The surface this nanobody covers on ferrous iron transport protein A, from Campylobacterota, runs from a loop bearing a leucine and a phenylalanine, across neighboring strands, to a patch of helix where leucines mix with charged side chains.

Target: MLLHELNIGETAVIDVIHAVGSLKRRLCSLGLAEKESVCVKHYGLFRSTVQVMTESSFIALRKAEAECIEVHKIA

Starting nanobody: QVQLVESGGGLVQAGGSLRLSCAASGFTYDIDAMGWYRQAPGKQRELVAAINSGGDPDYADFVEGRFTISRGNAKNTVYLQMNSLSVEDTAVYYCATEFVDDGYRYHRYWGQGTQVTVSS

This is the structural model for those sequences.
């Protein structure tokens, strides 16, 4: 499933990041890397943005960026 | 310096129409979404309509097809066409913008509001 498909408060593990190059490196530096966990805290207007907590950071992503991140929920 | 300028409010009879406009300026980053909220006396501010940077609109359920949000020719301008107004639509209407900066931080800014009063 994609990152922006999570409900508020759900935690997931990142499976695949489809971004490449400098974008992928920037996301990784913020704690958005494969095998890392992420928790959705808030959405902007109609999920156009998503605010997430990683182990190291509280950050916001645009929908287009979140669509590049595949996750699975933690049971 | 971020600035939101709303206009188009006023007094209108029930069943009437108004067109609100909002122009946003002073932004360093592209705006990810713009929208309209409203607040009636004694109530919480509630979302009315929003439009993203791609031009996709969305509406609160109470709009029931009566309002249309659209983007203007100017990059950071939005309009709210309000038709079939009822007394329940009386409120201060606020323009809002949101964006994510290059540090992945969320920002939201509000206009000063424009009064819409619907008389029966």
């Amino acid at each position: 499933m994609l990152l922006h498909e999570l409900n508020i408060g759900e935690t997931a593990v990142i499976d695949v990041i489809h971004a490449v190059g400098s974008l992928k490196r920037r996301l990784c530096s913020l704690g958005l890397a494969e095998k890392e966990s992420v928790c959705v805290k808030h959405y902007g207007l109609f999920r156009s943005t998503v605010q997430v907590m990683t182990e190291s950071s509280f950050i916001a992503l645009r929908k287009a960026e979140a669509e590049c991140i595949e996750v699975h929920k933690i049971a | 310096q971020v600035q939101l300028v709303e206009s188009g409010g006023g007094l209108v009879q029930a069943g009437g129409s108004l067109r609100l406009s909002c122009a946003a300026s002073g932004f360093t980053y592209d705006i990810d979404a713009m929208g309209w909220y409203r607040q009636a006396p004694g109530k919480q501010r509630e979302l009315v309509a929003a439009i993203n940077s791609g031009g996709d609109p969305d509406y609160a359920d109470f709009v029931e097809g009566r309002f249309t949000i659209s983007r203007g020719n100017a990059k950071n301008t939005v309009y709210l066409q309000m038709n079939s107004l009822s007394v329940e639509d009386t409120a201060v209407y606020y323009c809002a913008t949101e964006f994510v900066d290059d540090g992945y931080r969320y920002h939201r800014y509000w206009g000063q509001g424009t009064q819409v009063t619907v008389s029966s």

Residues are numbered sequentially along each chain, not by an antibody scheme. The structures here are modelled, so read every effect on binding as a prediction, not a measurement.

At the start, binder residues A33, Y37, L47, A50, D58 and E98 gather around the target's L45/F46 loop, while the binder's CDR3 loop extends over the strands to the helical patch. Each step changes the incumbent, the best design so far, and is compared with it.

## Step 1: Phenylalanine and lysine

Problem: What does A33F+Y104K do to the starting design?

Solution: It ranks far worse and is dropped. Binder A33 ordinarily touches target L45, while Y104 lies against target L27, L30, I59, A60 and L61. The variant has no reliable placement. Crowding at 33 or a charge in that nonpolar patch could be responsible.

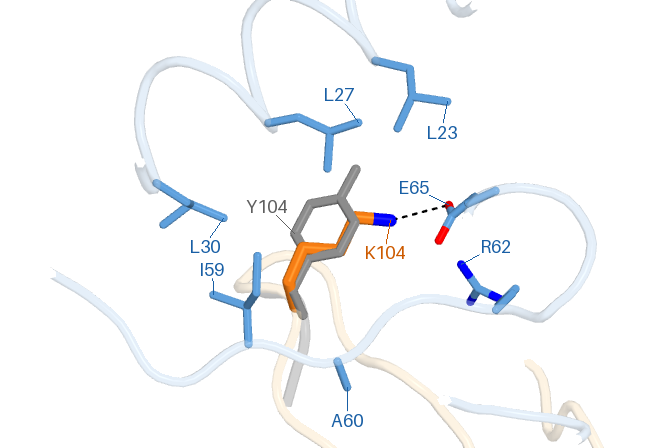
Y104K, with the old side chain gray, the new one orange and target residues, including L27, L30 and I59, blue. Only one of the repeated predictions is pictured each time, with dashes for its possible hydrogen bonds; a bond that most other predictions lack is treated as absent in the text.

## Step 2: Serine and asparagine

Problem: How does V100S+D102N fare?

Solution: By the model, it is far less likely to bind. The incumbent's V100 rests against target T49, A60 and R62, and its D102 backbone hydrogen-bonds to target R26. Serine may supply too little nonpolar surface, but the new arrangement is uncertain and the changes cannot be separated.

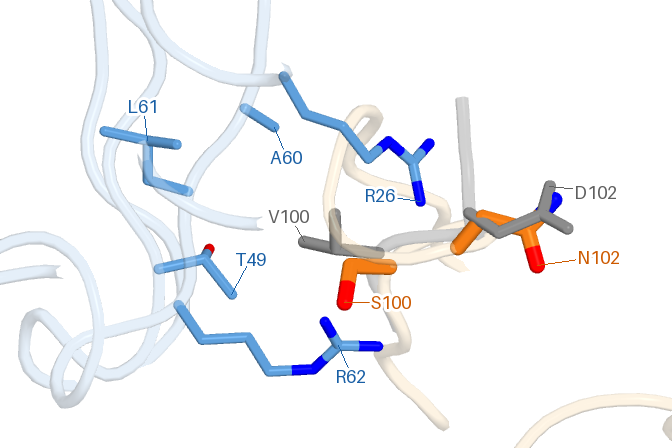
V100S+D102N laid onto the incumbent's pose, near target R26, T49, A60 and R62.

## Step 3: Lysine and proline

Problem: Where does A50K+Y104P rank?

Solution: Below the incumbent, with no dependable bound structure. Binder A50 normally meets target L45 and F46, unpromising neighbors for lysine. Binder Y104 shares a backbone hydrogen bond with target A60, which proline, lacking an amide hydrogen, could disrupt.

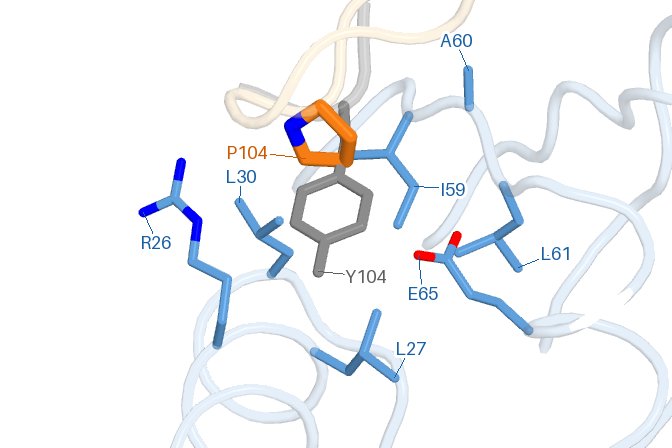
Y104P beside target L27, L30, I59 and A60.

## Step 4: Neighbors in CDR3

Problem: What follows from Y104M+R105Y?

Solution: The modelled interaction gets weaker. Binder M104 keeps the backbone bond and touches target L27, L30, I59 and L61, but no longer nestles against A60. Binder residue 105 only grazes A60 either way, and E98 loses its hydrogen bond to target S48. Flexible methionine may fill the site less well than a ring.

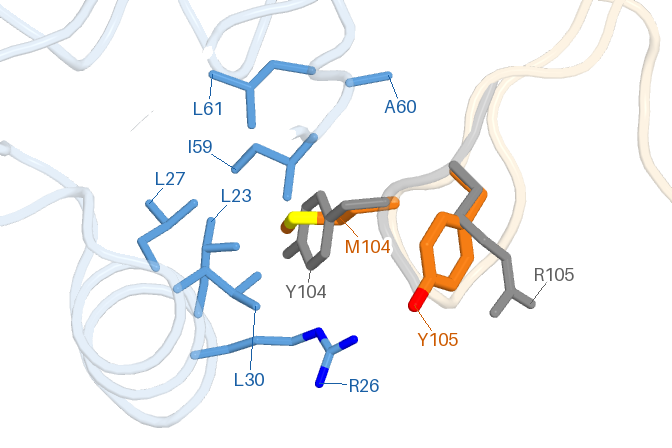
Y104M+R105Y near target L27, L30, A60 and L61.

## Step 5: Branched side chains

Problem: How does the model judge A33I+Y104V?

Solution: It scores far below the incumbent and cannot be placed with any certainty. Valine is probably too short to span the patch from target L27 to L61 as tyrosine does, though isoleucine beside target L45 may contribute.

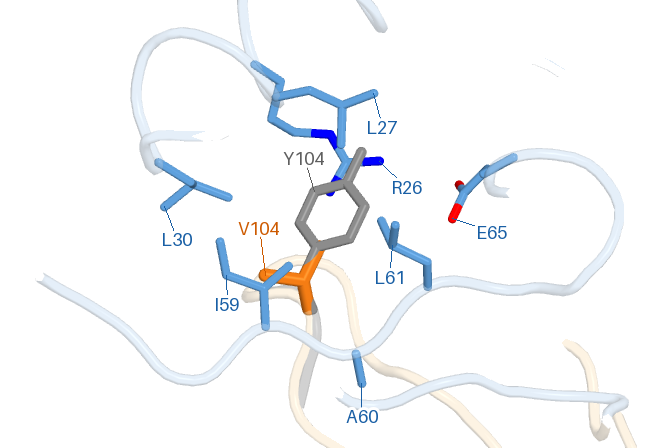
Y104V with target L27, L30, I59 and L61.

## Step 6: Valine in CDR2

Problem: Does Y59V alter the ranking?

Solution: It ranks about the same, so the incumbent stays. Binder Y59 only brushes target F46, and valine makes no lasting contact, suggesting a peripheral position. The bond from binder E98 to target S48 disappears at no evident cost.

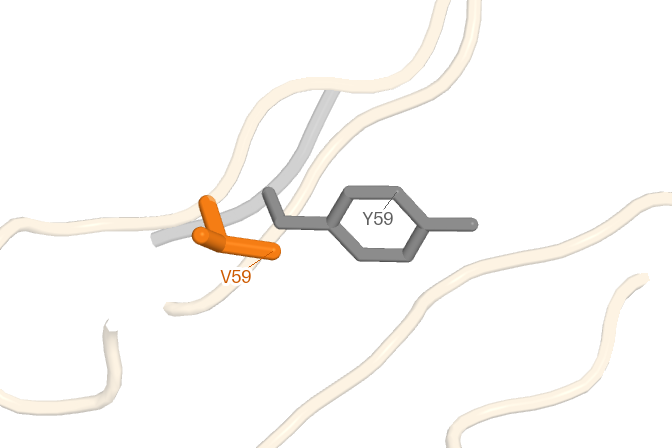
Y59V, with no target residue close enough to draw.

## Step 7: Leucine at 104

Problem: What happens with Y104L alone?

Solution: It is predicted to destabilize the complex. Leucine keeps the backbone bond to target A60, still touches L30 and I59 and picks up R26, but gives up packing with L27, A60 and L61. This isolated change suggests that tyrosine's size and flat shape matter beyond hydrophobicity.

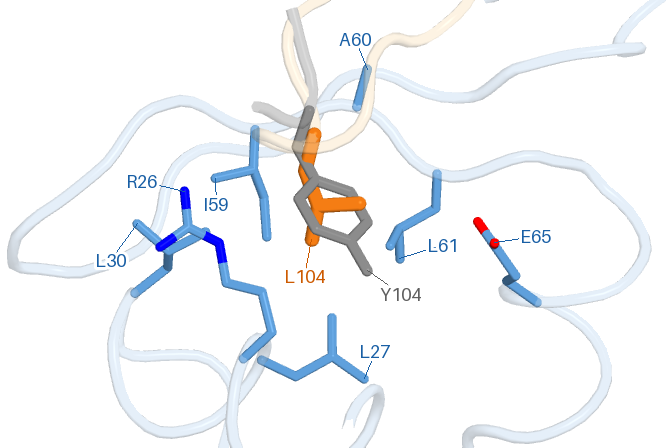
Y104L among target R26, L27, L30 and I59.

## Step 8: Aspartate in CDR2

Problem: What is the effect of G54D?

Solution: The modelled interaction is essentially unchanged, and the change is not kept. Neither residue holds a contact with the target, so the added charge probably faces solvent. Binder E98 again loses its bond to target S48.

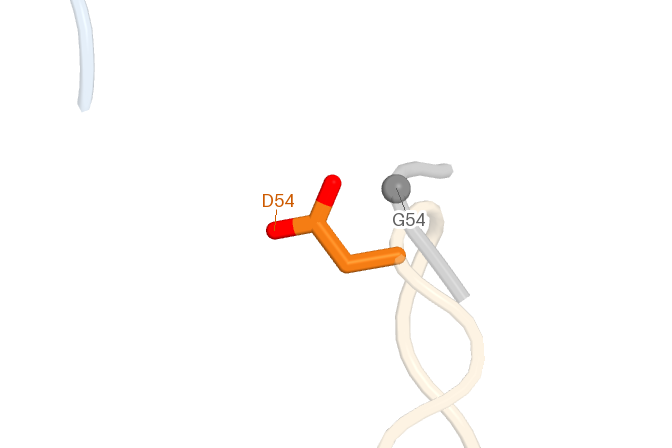
G54D, with no target residue within drawing distance.

## Step 9: Tyrosine and methionine

Problem: How does D58Y+Y104M compare?

Solution: It ranks worse. Binder residue 58 touches target F46 before and after, while M104 again keeps its backbone bond to target A60 but loses the packing there. Methionine is the common suspect with step 4, although it is never tested alone.

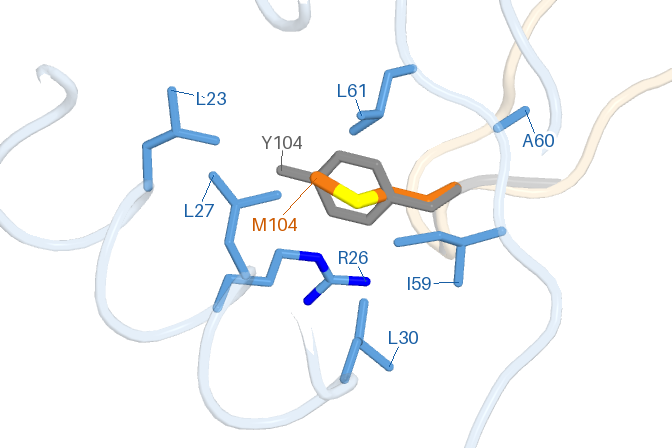
Y104M beside target L27, L30, I59 and L61.

## Step 10: Threonine in CDR1

Problem: What does D32T do?

Solution: It scores about level with the incumbent, which stays. Binder D32 forms a salt bridge with target R62, whereas threonine leans on target T49. Either the salt bridge is worth little or the new contact compensates.

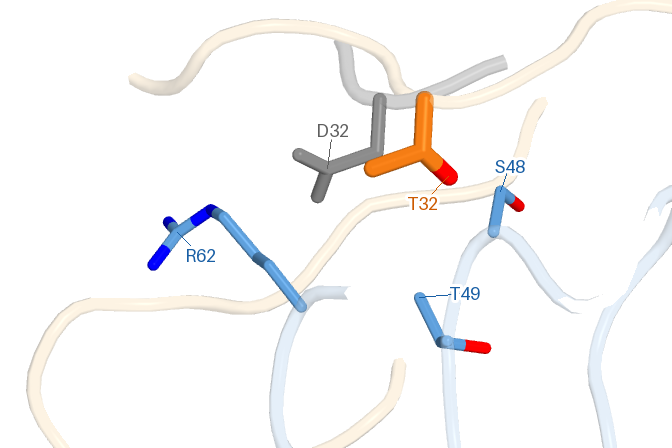
D32T near target S48, T49 and R62.

## Step 11: Leucine and isoleucine

Problem: Where does E98L+Y106I land?

Solution: The model finds it less likely to bind and leaves its position unresolved. The incumbent's E98 hydrogen-bonds to target S48 and the L45 backbone, which a leucine side chain cannot do. Replacing binder Y106, which lies against target Q51, may also matter.

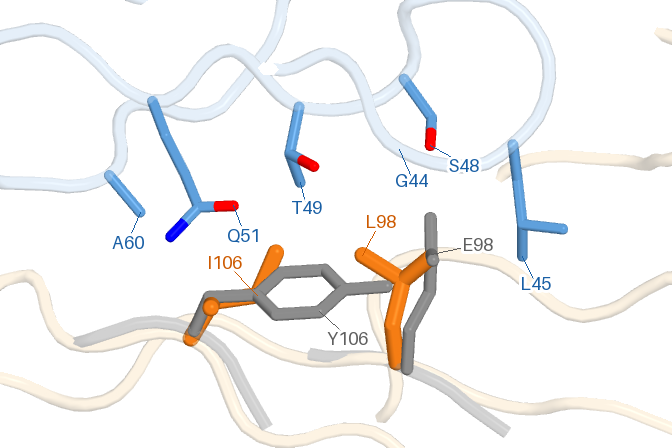
E98L+Y106I with target G44, L45, S48 and Q51.

## Step 12: From acid to amide

Problem: And E98Q by itself?

Solution: The modelled interaction weakens. Glutamine retains glutamate's contacts with target G44, L45 and S48, hydrogen bonds included. Elsewhere, binder A33 gains target F46 and binder Y104 loses target I59. These contacts do not clearly explain the result; perhaps the negative charge itself helps.

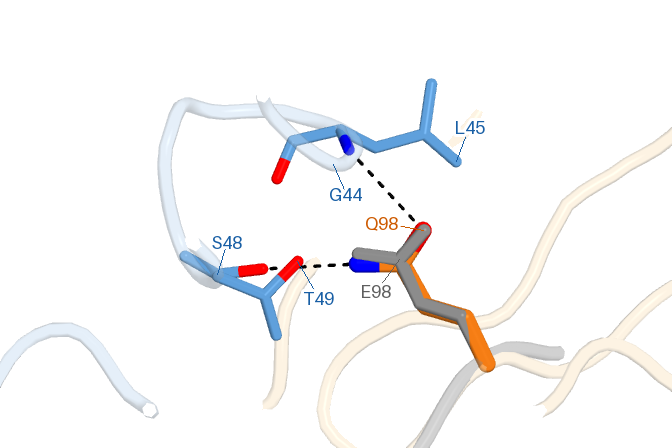
E98Q beside target G44, L45 and S48.

## Step 13: Tryptophan at 100

Problem: How does V100W rank?

Solution: Far worse, and no trustworthy complex emerges. Valine sits among target T49, A60 and R62, with its backbone bonded to R62. Tryptophan is probably too large for that space, and together with step 2 this hints at a preference for compact and nonpolar.

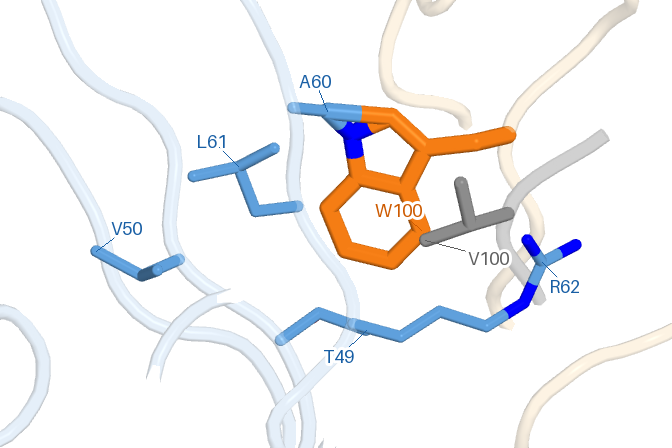
V100W against target T49, A60 and R62.

## Step 14: Proline in, proline out

Problem: What comes of A33P+P57A?

Solution: It ranks better and becomes the incumbent. Binder P33 touches target F46 as well as L45, and A57 now skims F46. Binder D32 loses its salt bridge, and Y104 its contact with target I59. Extra nonpolar cover around F46 may outweigh those losses, but neither change can be credited alone.

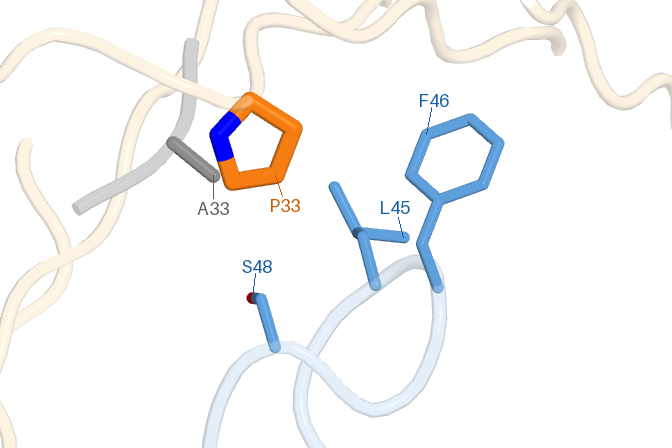
A33P beside target L45, F46 and S48.

## Step 15: Tyrosine and asparagine

Problem: What does D101Y+Y104N do to this incumbent?

Solution: It is predicted to destabilize the complex greatly. In the incumbent, the D101 backbone bonds to target R62, and Y104 touches target R26, L27, L30, A60, L61 and E65. The variant's contacts are too uncertain to read, but small, polar asparagine seems a poor substitute for the ring.

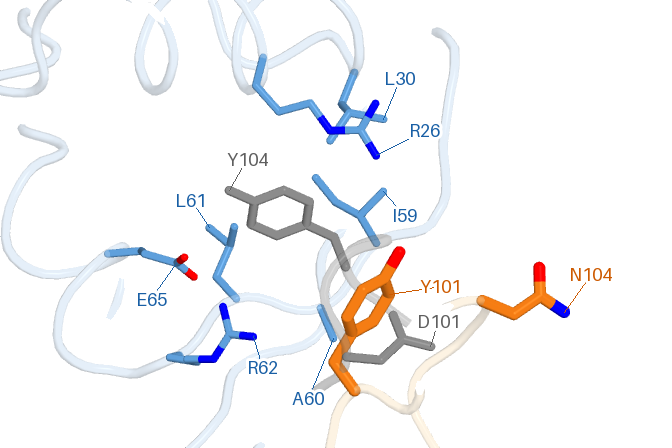
D101Y+Y104N laid onto the incumbent's pose, near target R26, L30, R62 and E65.

## Step 16: A charge reversal

Problem: How does R108E fare?

Solution: The modelled interaction gets stronger, and the change is carried forward. Binder R108 only grazes target H42, whereas E108 rests against target L45. Binder Y37 gains packing and a hydrogen bond with L45, the latter to its backbone, and binder L47 gains target F46, while P33, L47 and A50 let go of L45. The benefit may come from reseating this loop, as no new salt bridge appears.

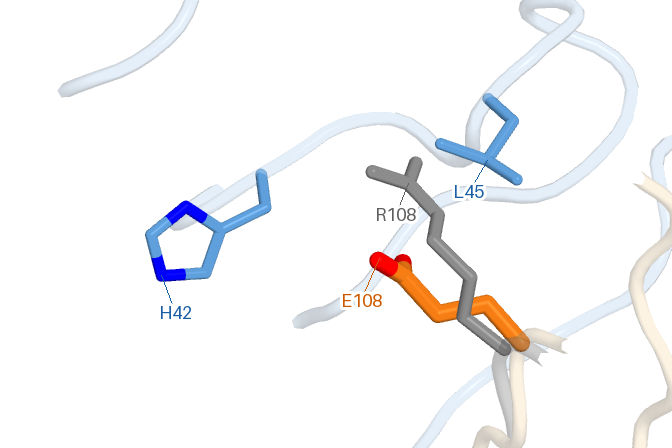
R108E with target H42 and L45.

## Step 17: Asparagine and phenylalanine

Problem: What is the verdict on G35N+Y106F?

Solution: It scores below the incumbent. Binder Y106 touches target G44, Q51 and A60 and hydrogen-bonds to the L45 backbone; phenylalanine keeps only Q51. Binder residue 35 goes from skimming target F46 to touching L45, which binder P33 and L47 regain and Y37 loses. The missing hydroxyl or the added bulk may undo the previous rearrangement.

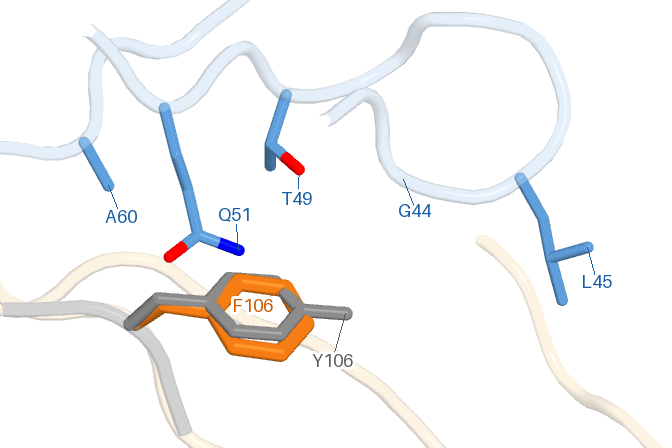
Y106F near target G44, L45, Q51 and A60.

## Step 18: Tryptophan at 103

Problem: Does G103W shift the prediction?

Solution: Binding looks about as likely as before, by the model, and the incumbent stays. Neither glycine nor tryptophan engages the target consistently here, which may be why the bulk is tolerated.

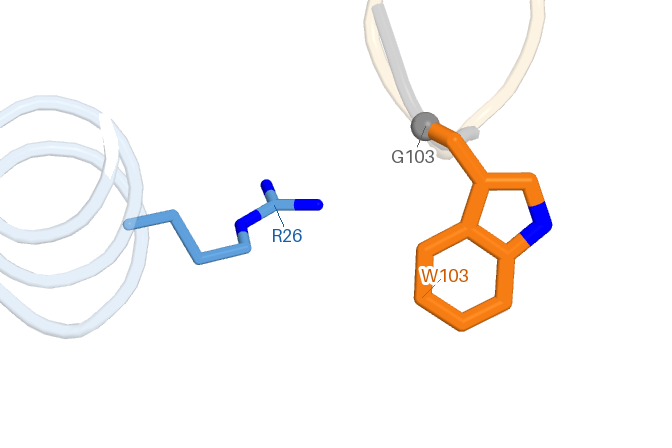
G103W with target R26.

## Step 19: Tyrosine and arginine

Problem: What happens with P33Y+F99R?

Solution: The pair is predicted to stabilize the complex and is kept. Binder Y33 retains proline's contact with target F46 and adds S48, while residue 99 has no persistent contact in either form. Hydrogen bonds also appear from the binder's D101 backbone to target R62 and from binder Y104 to target E65. Tyrosine's reach is a plausible cause, but R99 could act indirectly through CDR3.

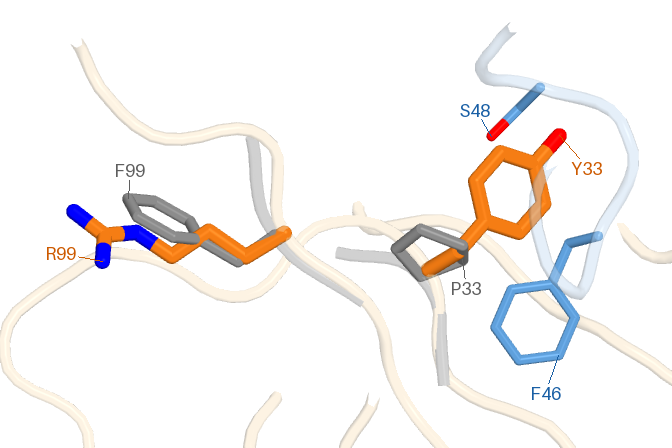
P33Y+F99R with target F46 and S48.

## What this target wants

The best design overall carries A33Y+P57A+F99R+R108E and ranks far better than the start, with a confidently predicted interface.

Final nanobody: QVQLVESGGGLVQAGGSLRLSCAASGFTYDIDYMGWYRQAPGKQRELVAAINSGGDADYADFVEGRFTISRGNAKNTVYLQMNSLSVEDTAVYYCATERVDDGYRYHEYWGQGTQVTVSS

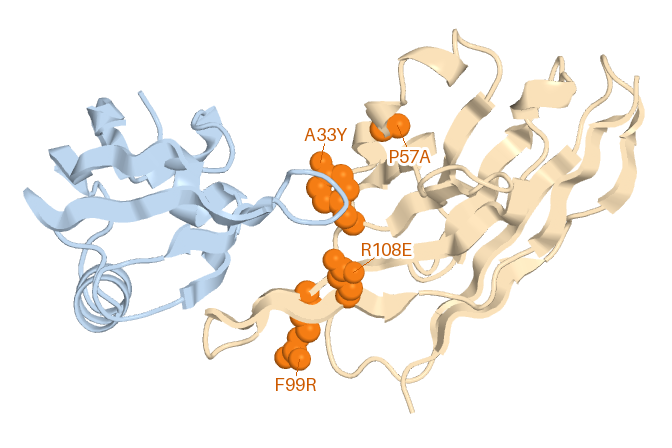
The whole final complex, with the target pale blue, the binder pale orange and side chains that differ from the start as orange spheres.

Over the strands and helical patch, the predictions favor tyrosine at binder position 104, its ring against target R26, L30, I59 and L61, with hydrogen bonds to E65 and, backbone to backbone, A60. Every variant replacing it ranks worse, though only leucine is tested alone. They also favor compact valine at binder position 100, against target T49, A60 and R62.

At the target's L45/F46 loop, the predictions favor nonpolar cover combined with hydrogen bonding. Binder Y37, E98 and Y106 all bond to the L45 backbone, with glutamate preferred over glutamine at 98. Binder Y33, L47 and A50 cover F46, while E108, preferred over arginine, and W110 flank L45.

The models argue against bulk at binder position 100, smaller nonaromatic residues at 104 and, less directly, removing the hydroxyl at 106. The changes tried at binder positions 32, 54, 59 and 103 make little predicted difference.